# Side-chain swaps in a minibinder for a fungal glutathione transferase

The target, a glutathione transferase from Basidiomycota: MSHGKPFTLYNSQLGPNGWKVVFLLQELGLEYENVFLDLAKKEQKSPEHLKYNPNGRIPTLIDHKNGDFAIWESNAIITYIADTYDKEGKFHFLTGPEKYEQTQWLYFQASGQGPYYGQLVGSFRVPAAAERYRNEAKRVISVLDSVLSKSGSDWLVGNKYSIADMSFIIWNVLATTLLLENYDMAKEAPYADAWMKRMMARPAIKRAFSEKEAVTKAKEEKDAREKVAA

The starting binder, 82 residues long: MTAKQLRFFVELTIIYSIYLGGEDPNSPYAKLLYRLLDVIDVSPDDSEKTLRAIEAAINDPDASESDKNAFRYLYRRVKEDA

Predicted structure:
């Protein structure tokens, strides 16, 4: 990439999973260039992107400091970044049982949170399906709440903020602010609510959401201008 | 649901149903979603125009009952904020 930054992140303004990668890049102070693919034009399915990511989805990361290494799957990406650039283990676990506890949470997020909350987004044509996915989103939050309550820890693994915790942020924000109706997380899942607030208060997380908001607004304004002009 | 929330919800629905979900972009459902997004973008502060657009989708003879359920849901969410 000709932009001169160490990472290229193929991303979407509104799609949630790419912003998980931004959370870790921001926490580590690593520079990156967001390259926003236009999903309406199917740029994620273009030959230019498919050569890096055969699944044709986002995010995809190119590490220019490591021979243009290309990697996809948001949890694989944050694991790679942590293993490669967080050698001191500030935001992940290097060895021992905690490494595999981190792994189990990443798999749970990738298989049980993101895809199921994503199905809720698309389910409102079938009220019974929407109800099922709303109940599952609440159940996932209750699992997080129960673990945090029982351990007395501020974090999912080893009483240390890590990629395990980061992985849940973006979809829980979407669920509690948009997808779930009449759901008061502070009342229903107070330990998970406090945990989310701890993460959302972090400067790196705030910077990531500020960037997301800015690029989303810019795209909306461009789209609206083009519709009015047409 | 505010106009900003509605716009975000409609755009996510397009992403997850059409761009990622395999819905035909020329289906009645897809066309109705795009029309609603256009109305919101052209007249973002006009909740009556937005409600009329959703209502037209509910009554569209080319839309299936399943498609109409999505717009009935959106109508309720917009109306409860009014």
């Amino acid at each position: 990439m000709s932009h001169g930054k160490p990472f290229t992140l193929y991303n979407s303004q509104l799609g949630p999973n790419g912003w998980k990668v931004v959370f870790l890049l921001q926490e580590l102070g690593l520079e990156y260039e967001n390259v926003f693919l236009d999903l309406a034009k199917k740029e994620q399915k273009s030959p230019e992107h498919l050569k890096y990511n055969p699944n044709g989805r986002i995010p995809t990361l190119i590490d220019h400091k490591n021979g243009d290494f290309a990697i996809w799957e948001s949890n694989a990406i944050i694991t790679y970044i942590a293993d490669t650039y967080d050698k001191e283990g500030k935001f992940h676990f290097l060895t021992g049982p905690e490494k595999y506890e981190q792994t189990q949470w990443l798999y749970f997020q990738a298989s049980g949170q993101g895809p199921y909350y994503g199905q809720l987004v698309g389910s409102f044509r079938v009220p019974a399906a929407a109800e099922r996915y709303r109940n599952e989103a609440k159940r996932v939050i209750s699992v997080l709440d129960s673990v945090l309550s029982k351990s007395g820890s501020d974090w999912l693994v080893g009483n240390k903020y890590s990629i395990a915790d980061m992985s849940f942020i973006i979809w829980n924000v979407l669920a509690t602010t948009l997808l779930l109706e009449n759901y008061d997380m502070a009342k229903e899942a107070p330990y998970a609510d406090a945990w989310m607030k701890r993460m959302m208060a972090r400067p790196a997380i705030k910077r990531a959401f500020s960037e997301k908001e800015a690029v989303t607004k810019a795209k909306e304004e461009k789209d609206a201008r083009e519709k009015v002009a047409a | 649901m505010t106009a900003k929330q509605l716009r975000f919800f409609v755009e996510l629905t397009i992403i997850y149903s059409i761009y990622l979900g395999g819905e035909d972009p020329n289906s009645p459902y897809a066309k109705l979603l795009y029309r609603l997004l256009d109305v919101i973008d052209v007249s973002p502060d006009d909740s009556e125009k937005t409600l009329r657009a959703i209502e037209a989708a509910i009554n569209d003879p080319d839309a299936s009952e399943s498609d109409k359920n999505a717009f009935r849901y959106l109508y309720r969410r917009v109306k409860e904020d009014a």

The binder's first helix lies against a largely nonpolar stretch of the target that includes Leu14, Leu39, Val121, Leu174 and Leu178. Its fourth helix meets the target loop bearing Phe124 and Arg125, and its second reaches target Lys227.

All structures and binding changes here are a computer model's predictions, not laboratory observations. Each variant is made from, and compared with, the best design so far, called the incumbent.

## 1. What does I15Y/A70F/Y73L do to the starting binder?

The modelled interaction gets stronger. Binder Tyr15 keeps the isoleucine's contacts with target Leu14 and Leu39. In the fourth helix, Phe70 packs against target Phe124, giving up the alanine's backbone hydrogen bond there and its contact with target Arg125. Binder Leu73 stays on Phe124 and also reaches target Glu181.

Better nonpolar cover for Phe124 may be the reason, though no swap can be credited alone. This variant becomes the incumbent.

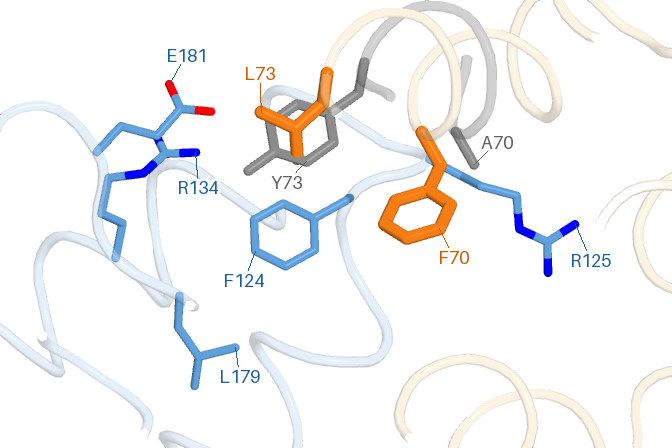
Y73L and A70F near target Phe124, Arg125 and Glu181, with old side chains in gray, new ones in orange and target residues in blue. These views use one predicted model apiece and draw its polar contacts as dashes; a bond that most other predictions lack is treated as absent in the text.

## 2. How does Y15L/L37D/D41E compare?

It falls far behind in the prediction and is dropped. Binder Leu15 still meets target Leu14 and Leu39. A salt bridge to target Lys227 appears at binder Asp37, but the one from position 41 disappears, as the longer glutamate finds no steady partner. Binder Arg7 also loses its hold on target Glu220 and Asp223. The new charge pair apparently cannot offset the other changes.

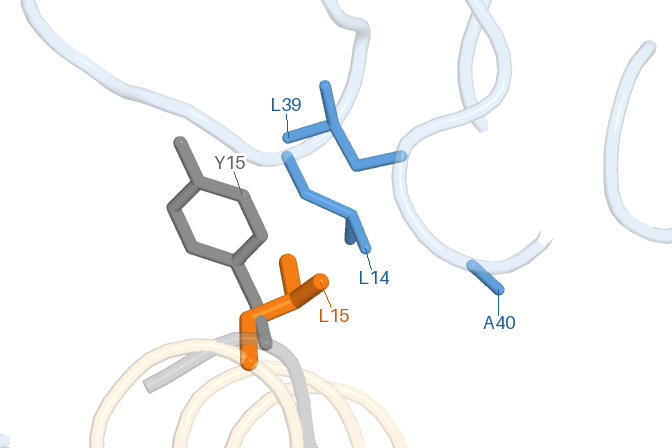
Y15L beside target Leu14, Leu39 and Ala40.

## 3. What happens with L20Q?

The modelled interaction is about the same, so the incumbent stays. Binder Gln20 rests against target Arg57 as the leucine did. A polar side chain seems as acceptable as a nonpolar one beside this charged residue.

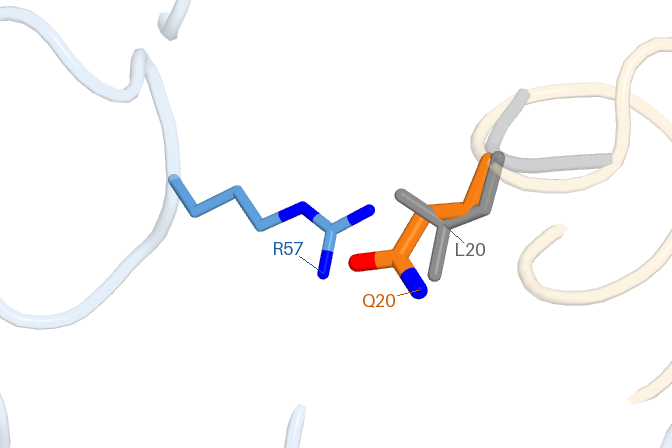
L20Q next to target Arg57.

## 4. What is the effect of L12K?

Predicted binding becomes much weaker, and the swap is discarded. Binder Leu12 packs against target Val121. Lysine leaves that partner, lies against target Leu14 and Leu174, and hydrogen-bonds to the Leu14 backbone. Placing a charge among nonpolar groups probably costs more than the hydrogen bond repays.

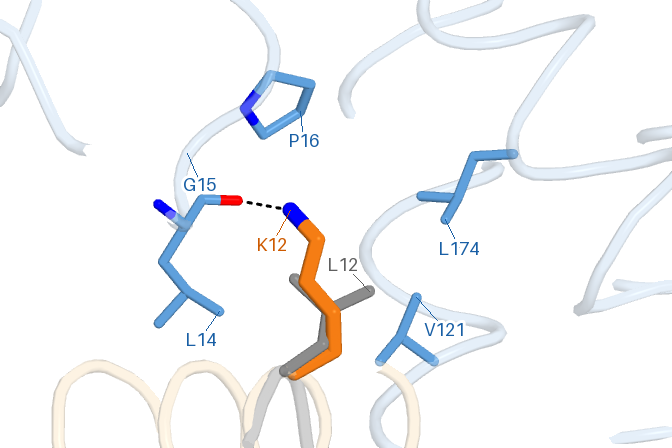
L12K among target Leu14, Val121 and Leu174.

## 5. Where does L12N/Y19N/E23D land?

It lands far behind the incumbent in the prediction. Binder Asn12 touches target Leu14 instead of Val121, and Asn19 only grazes target Leu39 and Ala40, which the tyrosine covered. Binder Asp23 preserves the salt bridge to target Arg125, while Tyr16 loses contact with target Trp171.

Small polar side chains on nonpolar patches are the likely problem, although their shares cannot be separated. None of these swaps is kept.

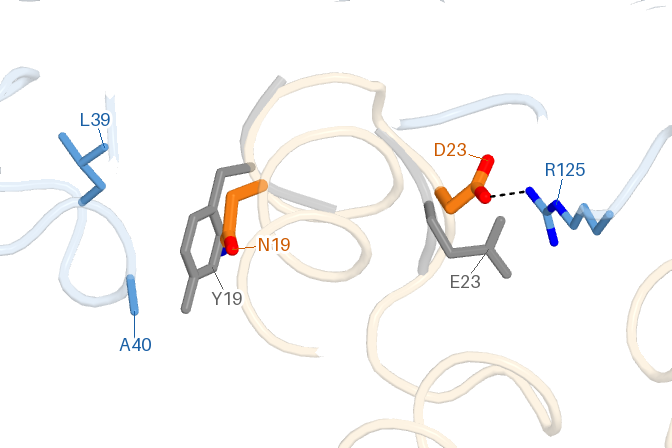
Y19N and E23D with target Leu39, Ala40 and Arg125.

## 6. How does E11V/L12I/R77Y fare?

The modelled interaction weakens, leaving the incumbent in place. Binder Val11 stays on target Leu14 and removes a negative charge near target Asp223, while Ile12 keeps target Val121 and adds Leu174. Binder Tyr77 lies against target Glu181, without the hydrogen bond that arginine gave to the backbone of target Leu178. That lost bond may matter, as may putting two beta-branched residues in a helix.

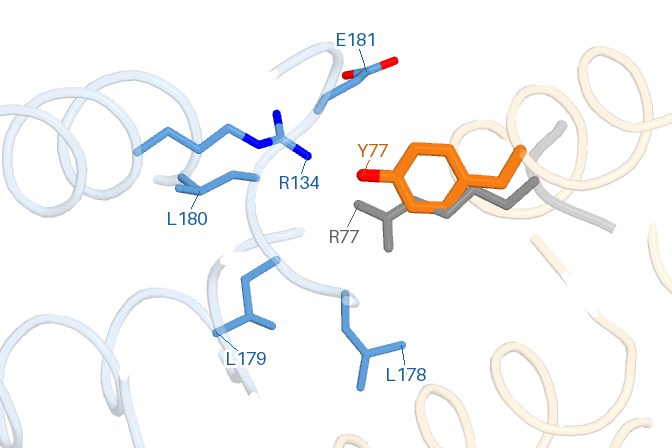
R77Y near target Leu178 and Glu181.

## 7. What comes of S66D?

The prediction hardly moves, and the swap is not adopted. Binder Ser66 hydrogen-bonds to the backbone of target Arg125, whereas aspartate merely brushes Arg125 and Val126. Either that bond is worth little, or a negative charge near the arginine compensates.

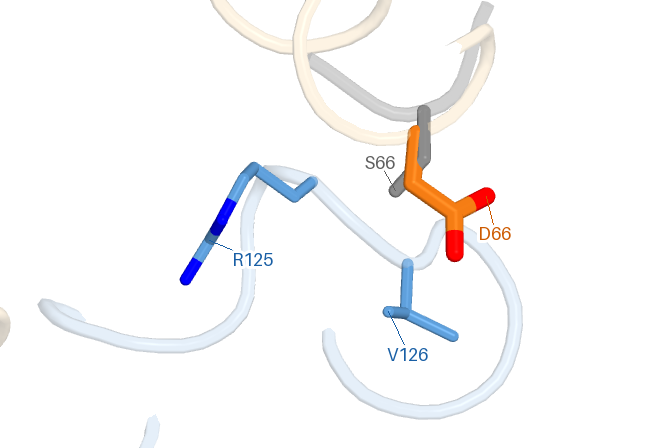
S66D beside target Arg125 and Val126.

## 8. What does E23Y change?

Predicted binding stays about level, so the incumbent keeps Glu23. This binder loop residue forms a salt bridge with target Arg125. Tyrosine replaces it with a hydrogen bond and packing against the same arginine, apparently an even trade.

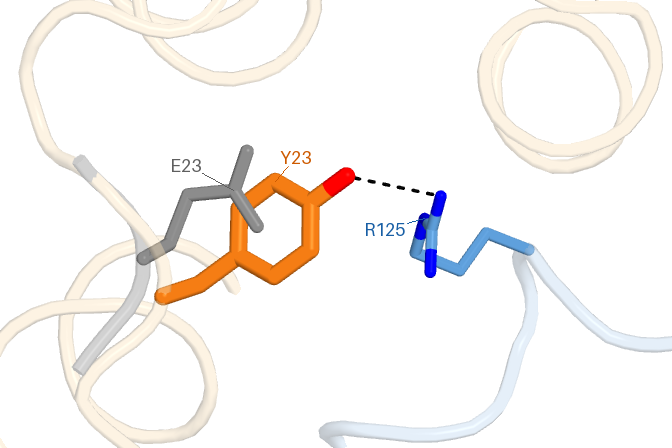
E23Y next to target Arg125.

## 9. How does F8Y turn out?

It draws level with the incumbent in the prediction and is set aside. Binder Tyr8 retains the phenylalanine's packing against target Leu14, Leu174 and Leu178, and adds hydrogen bonds to the Leu14 backbone and target Lys212. These may only repay the cost of taking the hydroxyl out of water.

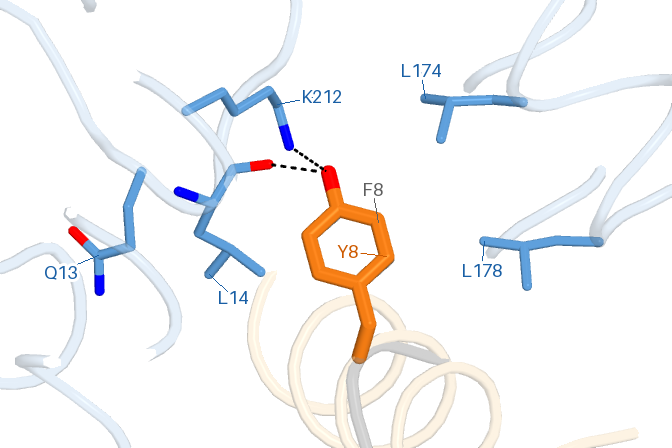
F8Y among target Leu14, Leu174, Leu178 and Lys212.

## 10. What follows from Y16H/L37I/D41N?

The modelled interaction is essentially unchanged, and the incumbent stands. Binder His16 keeps target Gly118 and Val121, loses Trp171, and gains Gly122 and a hydrogen bond to the Gly118 backbone. Binder Ile37 has no steady contact where leucine made only a faint one, and Asn41 gives up the salt bridge to target Lys227. That bridge looks dispensable here, perhaps because the swap also removes repulsion from target Asp223.

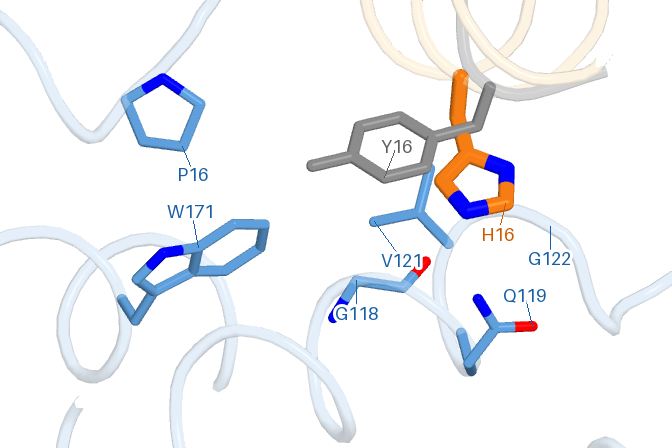
Y16H near target Gly118, Val121, Gly122 and Trp171.

## 11. What about F8Y/Y29F/D67T?

This variant comes out behind in the prediction and is not kept. Binder Tyr8 repeats its earlier contacts, and Phe29 lies against target Arg125 as the tyrosine did. Binder Thr67 loses the aspartate's salt bridge to Arg125, and binder Ser66 and Asn69 lose their hydrogen bonds to that residue's backbone. Since F8Y alone makes little difference, the loosened network around Arg125 is the likelier cause.

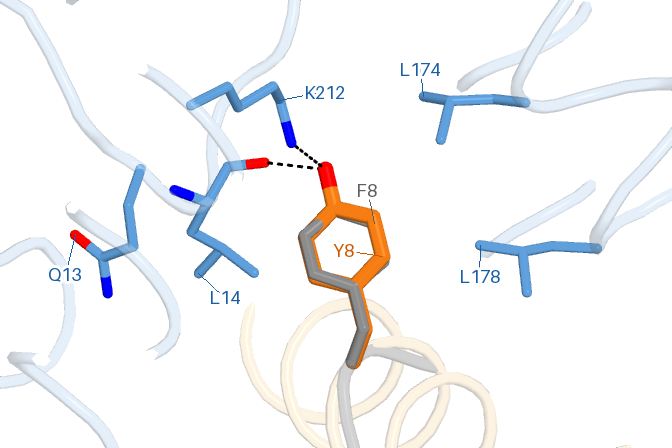
F8Y with target Leu14, Leu174, Leu178 and Lys212.

## 12. What is the result of F8M/E11F/R77I?

The modelled interaction gets weaker, so the incumbent remains. Binder Met8 keeps target Leu14 and Leu178 but not Leu174, and Phe11 takes over the glutamate's contact with Leu14. Binder Ile77 cannot supply arginine's hydrogen bond to the target Leu178 backbone, and Leu12 shifts from target Val121 to Leu174. Both variants replacing Arg77 fall behind, but both also alter Glu11, so the cause stays uncertain.

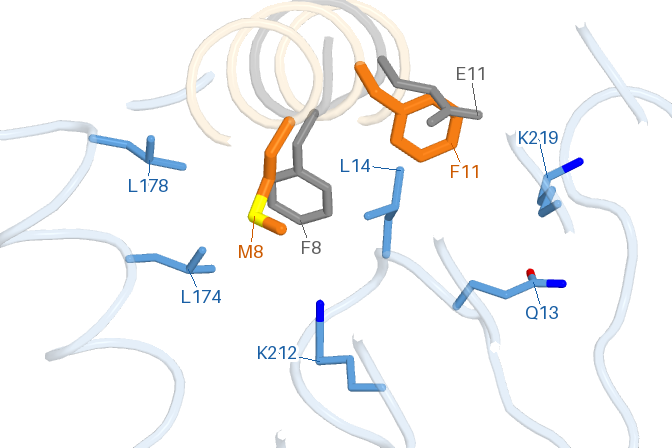
F8M and E11F near target Leu14, Leu174 and Leu178.

## 13. How does D67E do?

Predicted binding weakens, and the binder keeps Asp67. Glutamate preserves the salt bridge to target Arg125 and even adds packing, so the contacts do not explain the loss. The shorter aspartate may hold the charge in place with less flexibility to give up.

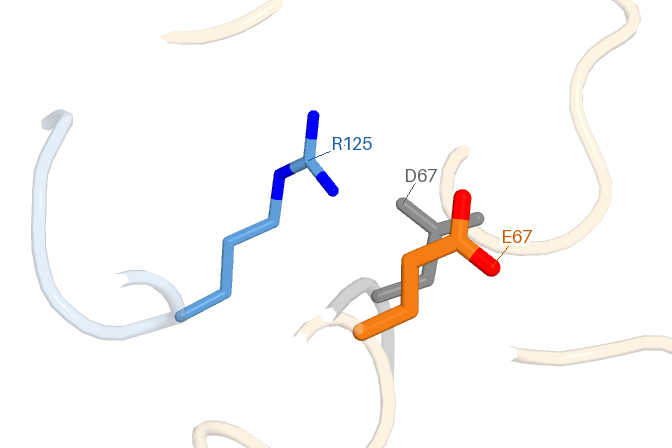
D67E beside target Arg125.

## 14. What does F8D bring?

It comes out ahead in the prediction and becomes the incumbent. Binder Asp8 keeps target Leu178, loses the ring's contacts with target Leu14 and Leu174, and sits near the like charge of target Glu220. Those changes do not account for a gain.

Nearby, however, binder Gln5 gains a hydrogen bond to the backbone of target Thr177, and binder Phe9 packs against target Leu179. The smaller residue may let the helix settle differently.

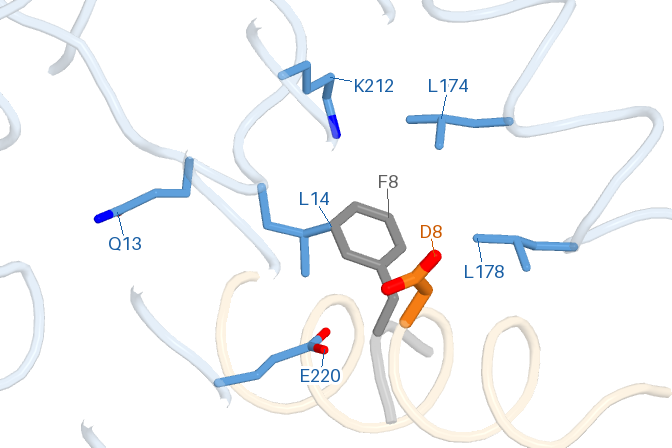
F8D near target Leu14, Leu174, Leu178 and Glu220.

## 15. What is the outcome of E11Q?

The modelled interaction holds roughly steady, and the swap is passed over. Binder Gln11 touches target Leu14 as glutamate did, while removing a negative charge near target Glu220 and Asp223. That repulsion seems to cost little, perhaps because target Lys219 is also in the neighborhood.

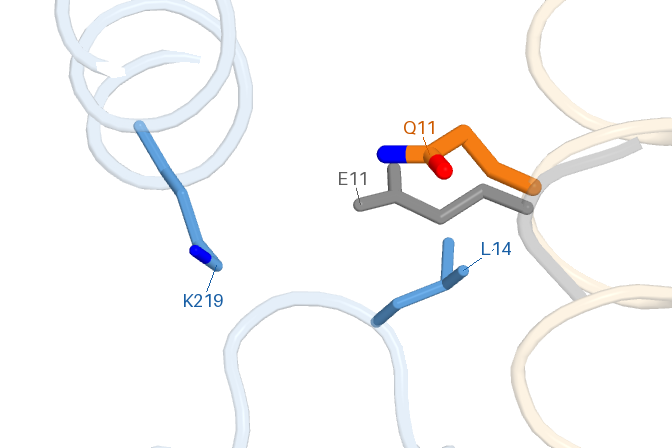
E11Q with target Leu14 and Lys219.

## 16. How does Y19L/D41Y/N69S perform?

The prediction puts it about even with the incumbent, which stays. Binder Leu19 covers target Leu39 and Ala40 as tyrosine did. Binder Tyr41 trades the salt bridge to target Lys227 for packing against target Glu220 and Asp223. Binder Ser69 still touches target Arg125 and Pro127 but loses the hydrogen bond to the Arg125 backbone. Binder Arg7 gains a salt bridge to target Glu213, so gains and losses may cancel.

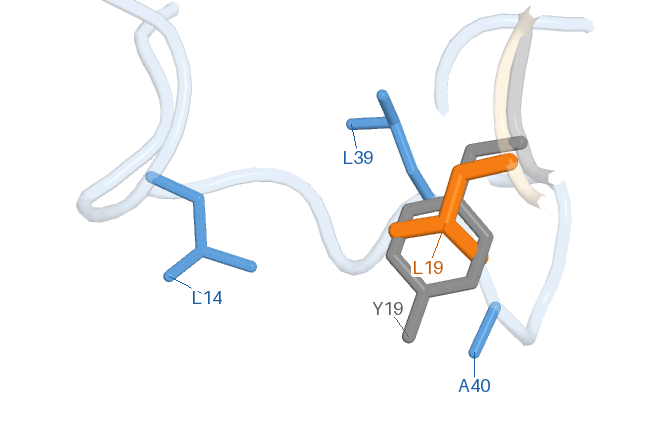
Y19L beside target Leu14, Leu39 and Ala40.

## What does this target want from a binder?

The best design overall carries F8D/I15Y/A70F/Y73L and comes out ahead of the start in the prediction, with a confidently modelled interface.

Its sequence: MTAKQLRDFVELTIYYSIYLGGEDPNSPYAKLLYRLLDVIDVSPDDSEKTLRAIEAAINDPDASESDKNFFRLLYRRVKEDA

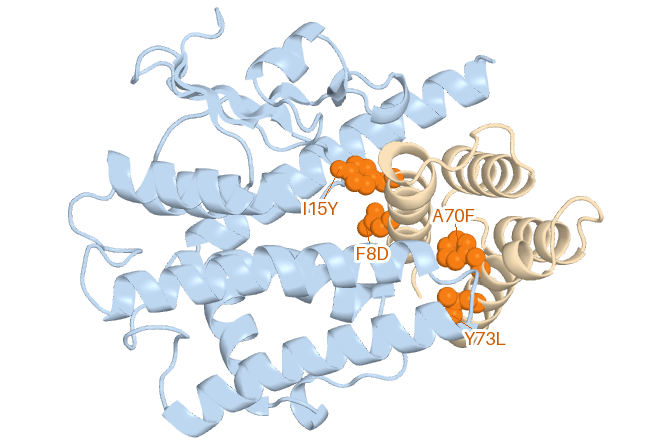
The whole final complex, with the target in pale blue, the binder in pale orange and side chains that differ from the start as orange spheres.

Along the binder's first helix, the predictions favor leucine at 12 against target Val121, a ring at 16 beside target Gly118, and a sizeable side chain such as tyrosine or leucine at 19 over target Leu39 and Ala40. They prefer aspartate to an aromatic ring at 8. Binder Tyr15, on Leu39, is favored together with Phe70 and Leu73, which cover target Phe124.

Among polar contacts, the predictions favor binder Asp67 paired with target Arg125 and, less certainly, binder Arg77 bonded to the backbone of target Leu178. Binder positions 11, 20, 23 and 66 each accept an alternative with little predicted change.

The changes to avoid are lysine at binder position 12, glutamate at 67 and, on the evidence of grouped swaps, small polar residues at 12 and 19. An extra hydrogen bond or salt bridge does not by itself promise stronger predicted binding.